Interviewer: The target is an MntA family adenylyltransferase antitoxin from Pseudoalteromonas: MIEKEKIIVQCLREKIPTLTLVYLFGSRADGSNTTKSDYDVAILTSQPLDNYQRFTIAQELAIRLDCDVDLVDLRQASTVLKMQVASTGRLLFGEKIEDDTFSAAAYSMYAHLQEQRRDVVDAYIQGVKDE

The starting nanobody, numbered sequentially, is: EVQLVESGGGLVQPGGSLRLSCAASGRTISDYIMGWFRQAPGQEREFVALISRSGSVTDYSDSAKGRFTISRDNAKNTVYLQMNSLKPEDTGVYFCAAIELRGGPKMYWGQGTQVTVSS

Where do they meet?

Designer: On the target's helices. CDR2 lies along Asp100 to His112, while CDR3 reaches Ser87 and Tyr107. All structures and binding effects here are model predictions, so experiments might show otherwise.

Interviewer: Does the CDR2 mutation S54Y compromise recognition of the target?

Designer: No, predicted recognition improves. Tyrosine gives up serine's side-chain hydrogen bond to target Asp100 but keeps the backbone one. Its ring rests against target Lys96, Ile97 and Asp100, probably burying more surface. This candidate becomes the parent sequence.

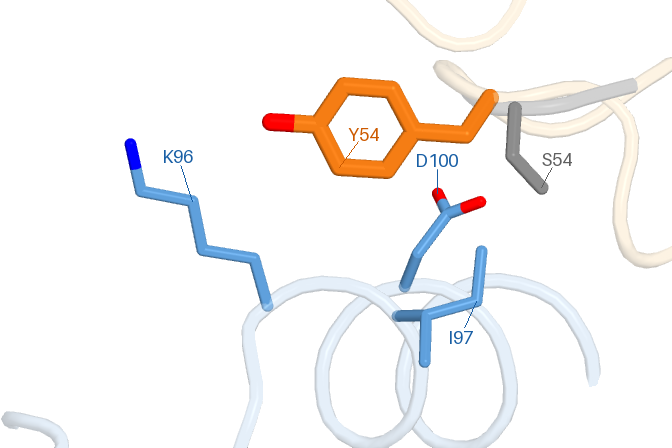
S54Y beside target Lys96, Ile97 and Asp100, with the old side chain gray, the new orange and target residues blue. Dashes in these pictures mark polar contacts in a single prediction; only those that persist from model to model count as bonds in the text.

Interviewer: Up, down, or flat: binding after R53M+P105L?

Designer: Up, by prediction, and both carry forward. In CDR2, Met53 forfeits salt bridges to target Asp99 and Asp100 but still holds Asp100 through backbone bonding and packing. In CDR3, Leu105 keeps proline's contact with target Tyr107, losing Met83. Binder Arg102 gains hydrogen bonds to the target backbone. Neither mutation can be credited alone.

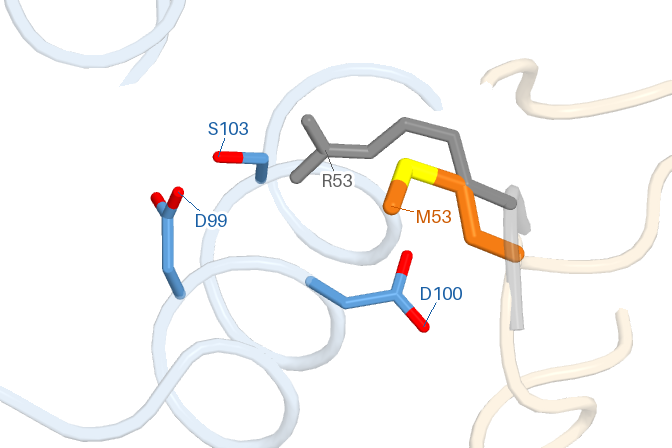
R53M near target Asp99, Asp100 and Ser103.

Interviewer: In what direction, if any, would L101H move binding?

Designer: Sharply downward, the model says. This CDR3 leucine nestles among target Met83, Ala86, Ser103 and Tyr107. Histidine trades that for a hydrogen bond to target Asp99, apparently poor compensation for the nonpolar contact.

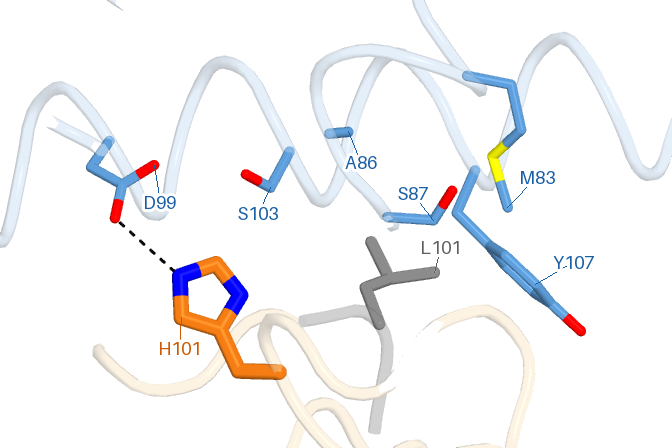
L101H among target Met83, Ala86, Asp99, Ser103 and Tyr107.

Interviewer: Does R102L+G104I, in CDR3, compromise recognition?

Designer: Yes, predicted recognition suffers badly. Arg102 bonds to the backbone of target Val85, Ala86 and Gly89, and to Asp99 and Ser103. Leucine cannot donate such bonds and only grazes target Ser87. Ile104 preserves glycine's backbone bond to Ser87, but binder Leu101 leaves target Met83 and Tyr107. Either mutation could contribute.

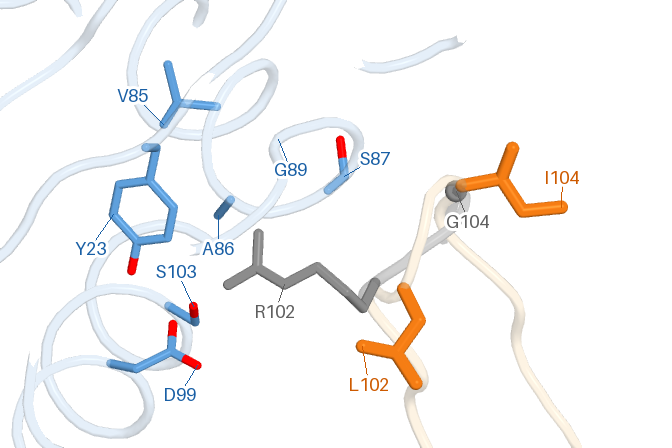
R102L+G104I near target Val85, Ala86, Ser87, Gly89 and Asp99.

Interviewer: Up, down, or flat after S56D, in CDR2?

Designer: Flat, as modelled, so the parent sequence stands. Aspartate retains the hydrogen bond to target Thr101 and adds contact with Ile97, perhaps offset by repulsion from target Asp100.

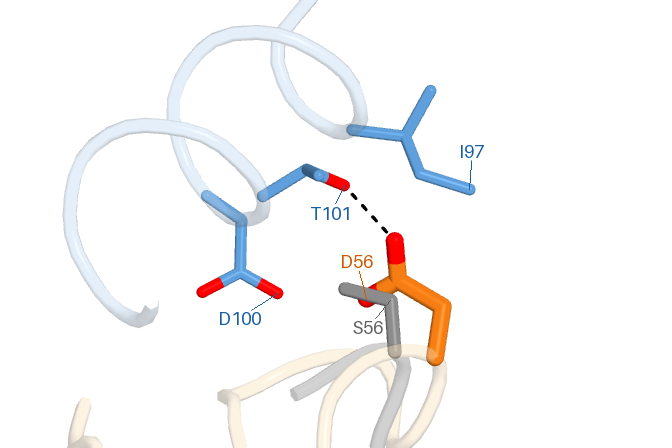
S56D beside target Ile97, Asp100 and Thr101.

Interviewer: Which way, if any, would K106R move binding?

Designer: It is expected to stay put. Neither side chain at this CDR3 position touches the target consistently, so lysine remains.

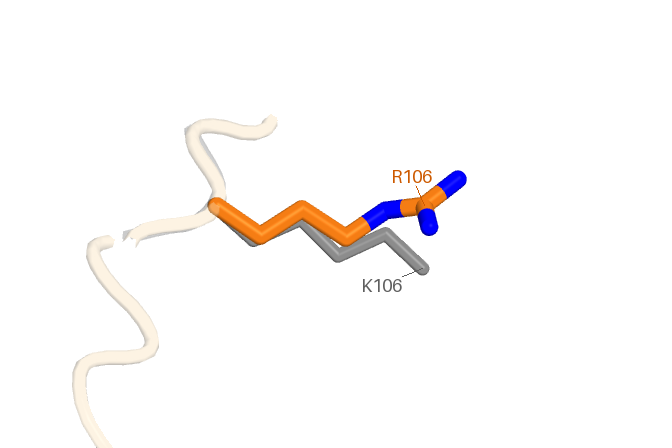
K106R, with no target residue near enough to draw.

Interviewer: Does Y54P+L101R+G103I compromise recognition?

Designer: Yes, severely in the prediction, with no reliable placement of the nanobody. The mutations remove Tyr54's ring, put charge in Leu101's largely nonpolar niche, and add bulk where Gly103 bonds to target Ser87's backbone. Any of these might be responsible.

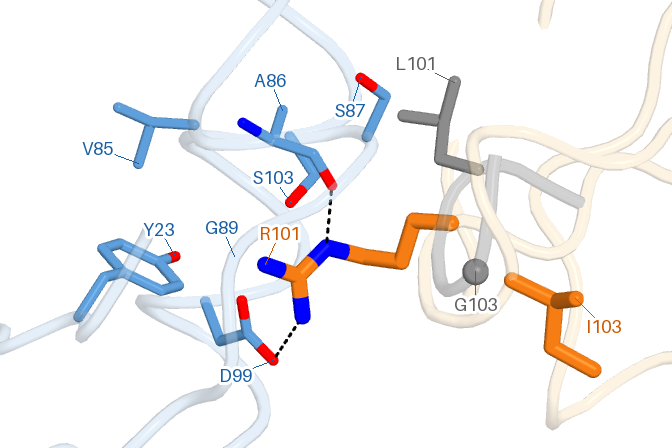
L101R+G103I near target Ala86, Ser87, Asp99 and Ser103.

Interviewer: Is binding up, down, or flat with I33F+L101W?

Designer: Predicted to be far down. In CDR1, Phe33 extends isoleucine's contact with target Ala104 to Ser103 and Tyr107. Trp101, however, loses target Met83 and Tyr107, and binder Phe47 leaves target Ala111. Two larger rings may crowd the interface.

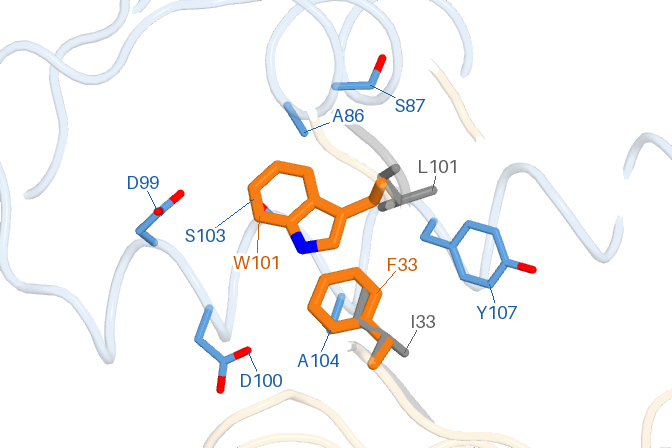
I33F+L101W near target Ala86, Ser103, Ala104 and Tyr107, with the old binder laid onto the new pose.

Interviewer: In what direction would S52K move binding, if at all?

Designer: Steeply downward, by prediction. This CDR2 serine hydrogen-bonds to target Asp100. Lysine might seem a natural partner for that acid, but the nanobody docks differently, leaving it against target Ser87. The original spot probably lacks room.

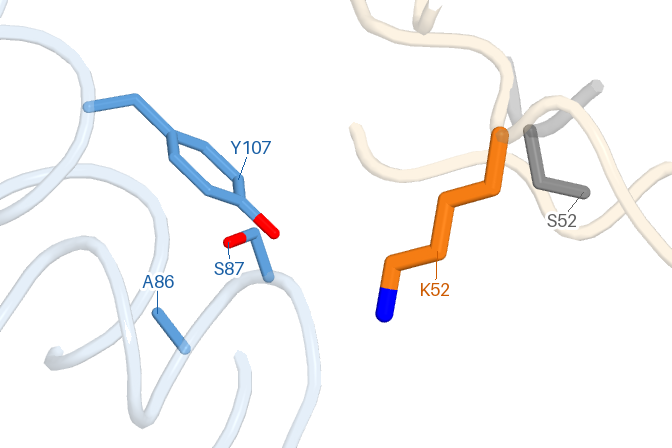
S52K near target Ala86, Ser87 and Tyr107, with the old binder laid onto the new pose.

Interviewer: Does L50F+D59N, in CDR2, compromise recognition?

Designer: Yes, computed recognition is much poorer. Phe50 meets target Tyr107 and Ser108 as leucine does, but Asn59 bonds only to Ser108, dropping aspartate's hold on target His112. Binder Ile33 and Phe47 also lose contacts. Added bulk, lost charge or both could matter.

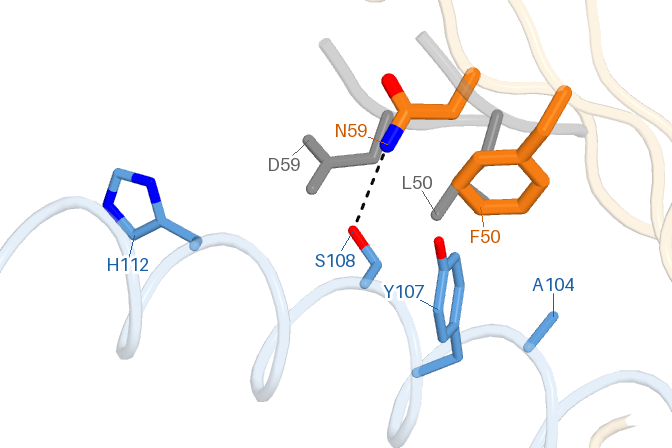
L50F+D59N beside target Ala104, Tyr107, Ser108 and His112.

Interviewer: Up, down, or flat after M107E, in CDR3?

Designer: Flat in the model. Methionine only brushes target Tyr107, whereas glutamate hydrogen-bonds to it. Meanwhile binder Met53 loses packing against target Asp100. The parent sequence is unchanged.

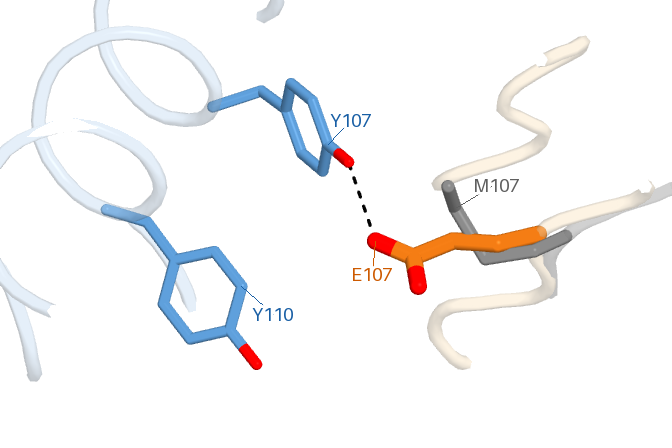
M107E near target Tyr107 and Tyr110.

Interviewer: Where, if anywhere, would D59T+L101N+R102Q move binding?

Designer: Far downward, with no dependable pose predicted. The candidate alters Asp59's link to target Ser108 and His112, makes position 101 polar, and removes the charge pairing Arg102 with target Asp99. Their effects cannot be separated.

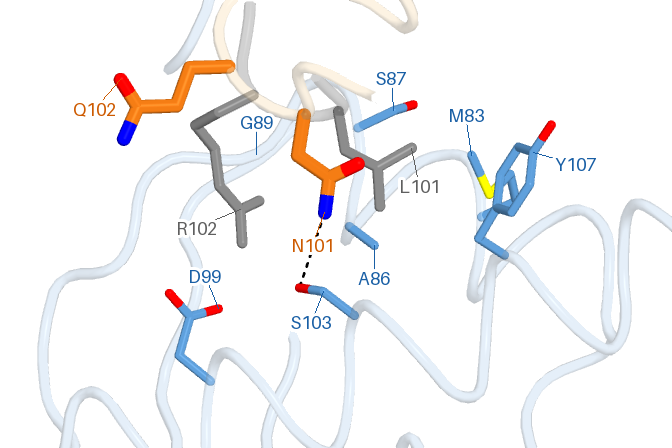
L101N+R102Q near target Met83, Ala86, Asp99 and Tyr107.

Interviewer: Does M53N compromise recognition?

Designer: Yes, heavily, according to the model. Asparagine still touches target Asp100 but loses the backbone bond, and binder Tyr54 lets go of target Ile97 and Asp100. Arginine and methionine both support that bond, so a long side chain may help seat CDR2.

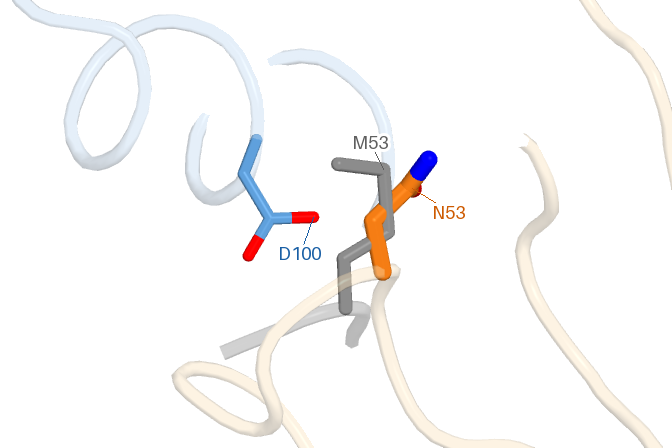
M53N beside target Asp100.

Interviewer: Up, down, or flat: binding after S56D+E100R+M107E?

Designer: Up, as computed, making this the parent sequence. Asp56 again contacts target Ile97 and Thr101, while Glu107 now both bonds to and leans against target Tyr107. Each was neutral alone, which points to E100R or the combination. Binder position 100, in CDR3, makes no lasting target contact before or after, so its role is unexplained.

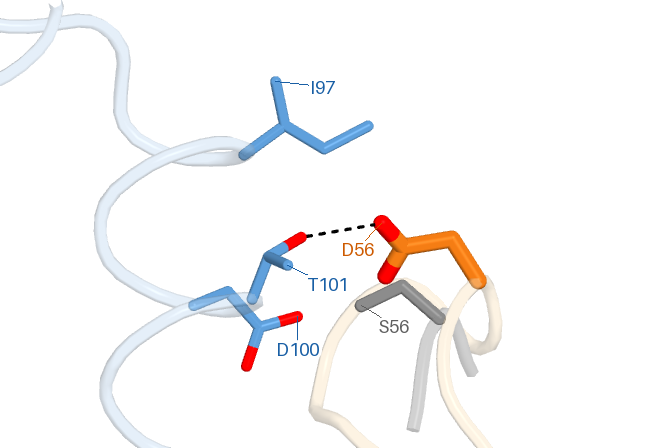
S56D with target Ile97, Asp100 and Thr101.

Interviewer: In what direction, if any, would I99N in CDR3 move binding?

Designer: Strongly downward, by prediction. Both side chains touch target Tyr107, but a polar amide probably suits the ring less well than isoleucine does. Binder Glu107 also loses its packing there.

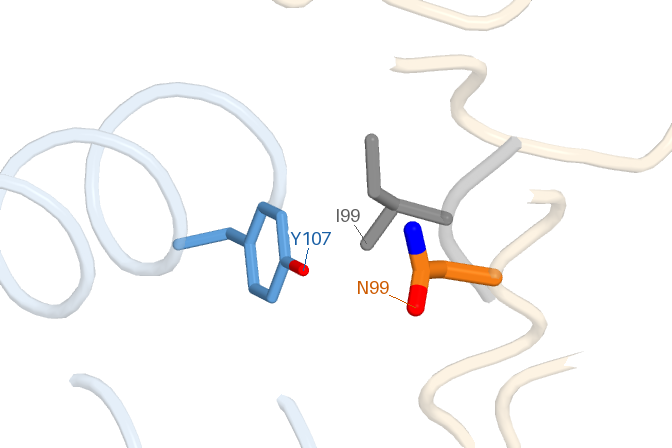
I99N against target Tyr107.

Interviewer: Does D59E compromise recognition?

Designer: No, predicted recognition is essentially unaffected. Glutamate stays against target Ser108 without aspartate's hydrogen bonds to Ser108 and His112, suggesting those are dispensable, at least with the charge retained. The parent sequence keeps aspartate.

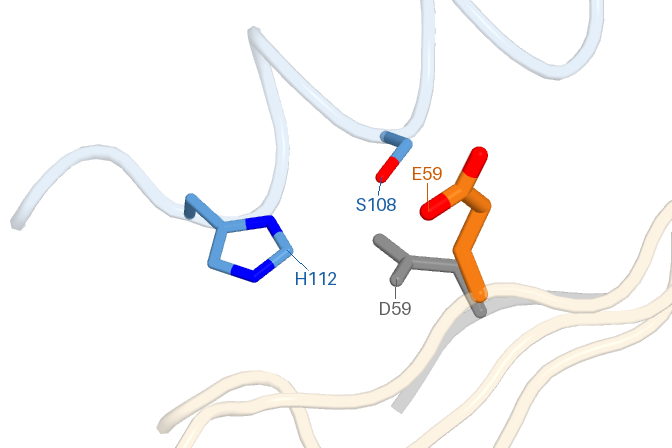
D59E beside target Ser108 and His112.

Interviewer: Up, down, or flat after L101V?

Designer: Flat, as modelled, so leucine stays. Valine loses target Met83 and Ser103 but keeps Ala86, Ser87 and Tyr107. Unlike histidine, a smaller aliphatic group seems to preserve enough packing.

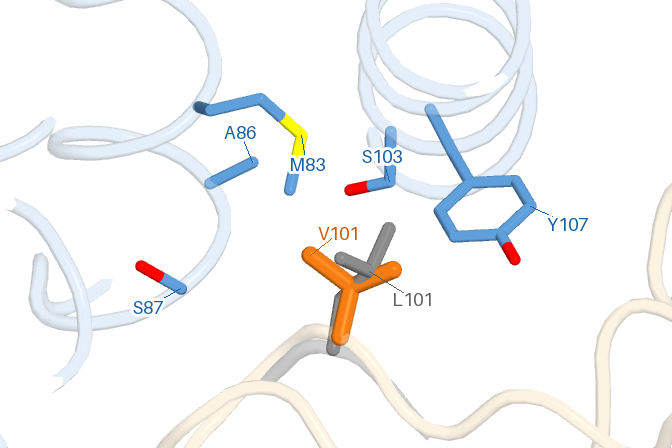
L101V among target Met83, Ala86, Ser87, Ser103 and Tyr107.

Interviewer: Which way, if any, would I33V+I99V+G104D move binding?

Designer: A long way downward, in the prediction. Val33 keeps target Ala104 but loses Ser103, Val99 still meets Tyr107, and Asp104 retains the backbone bond to Ser87. Such small contact changes leave the drop unexplained, though thinner packing or lost glycine flexibility could contribute.

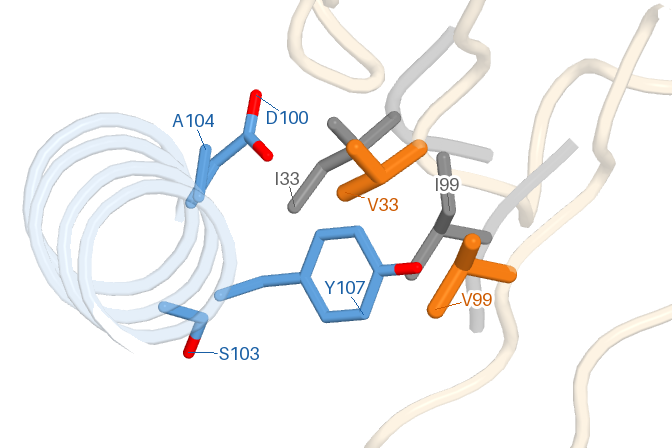
I33V+I99V near target Asp100, Ser103, Ala104 and Tyr107.

Interviewer: Which candidate comes out best overall?

Designer: The one carrying R53M+S54Y+S56D+E100R+P105L+M107E, predicted to bind far better than the start, with a confidently modelled interface: EVQLVESGGGLVQPGGSLRLSCAASGRTISDYIMGWFRQAPGQEREFVALISMYGDVTDYSDSAKGRFTISRDNAKNTVYLQMNSLKPEDTGVYFCAAIRLRGGLKEYWGQGTQVTVSS

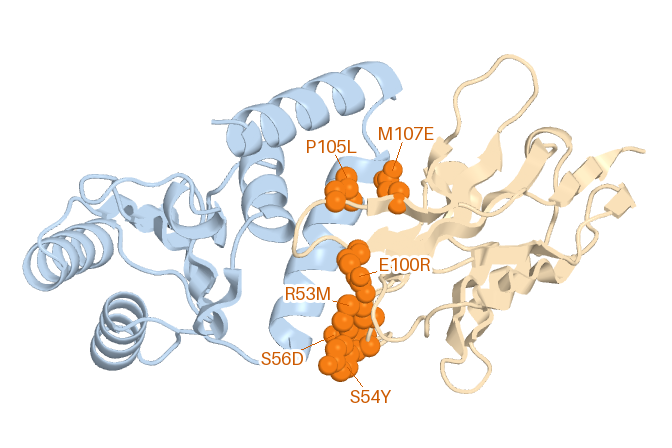
The final complex, target pale blue and binder pale orange, with side chains differing from the start as orange spheres.

Interviewer: What does this target want from a binder?

Designer: The predictions favor a CDR2 seated around target Asp100, with small Ser52, a long side chain such as Met53, and Tyr54 reaching target Lys96 and Ile97. Binder position 59 takes either acid beside target Ser108.

They also favor aliphatic packing around target Ala104 and Tyr107, from binder Ile33, Leu50, Ile99, Leu105 and leucine or valine at 101. Binder Arg102 pairs with target Asp99, while Gly103 and Gly104 bond to Ser87's backbone, though these three were only changed alongside other mutations.

The clearest things to avoid, by these predictions, are lysine at binder position 52, asparagine at 53 or 99, and histidine at 101. Larger aromatic rings at 33, 50 and 101 are suspect too, but that evidence comes only from combinations.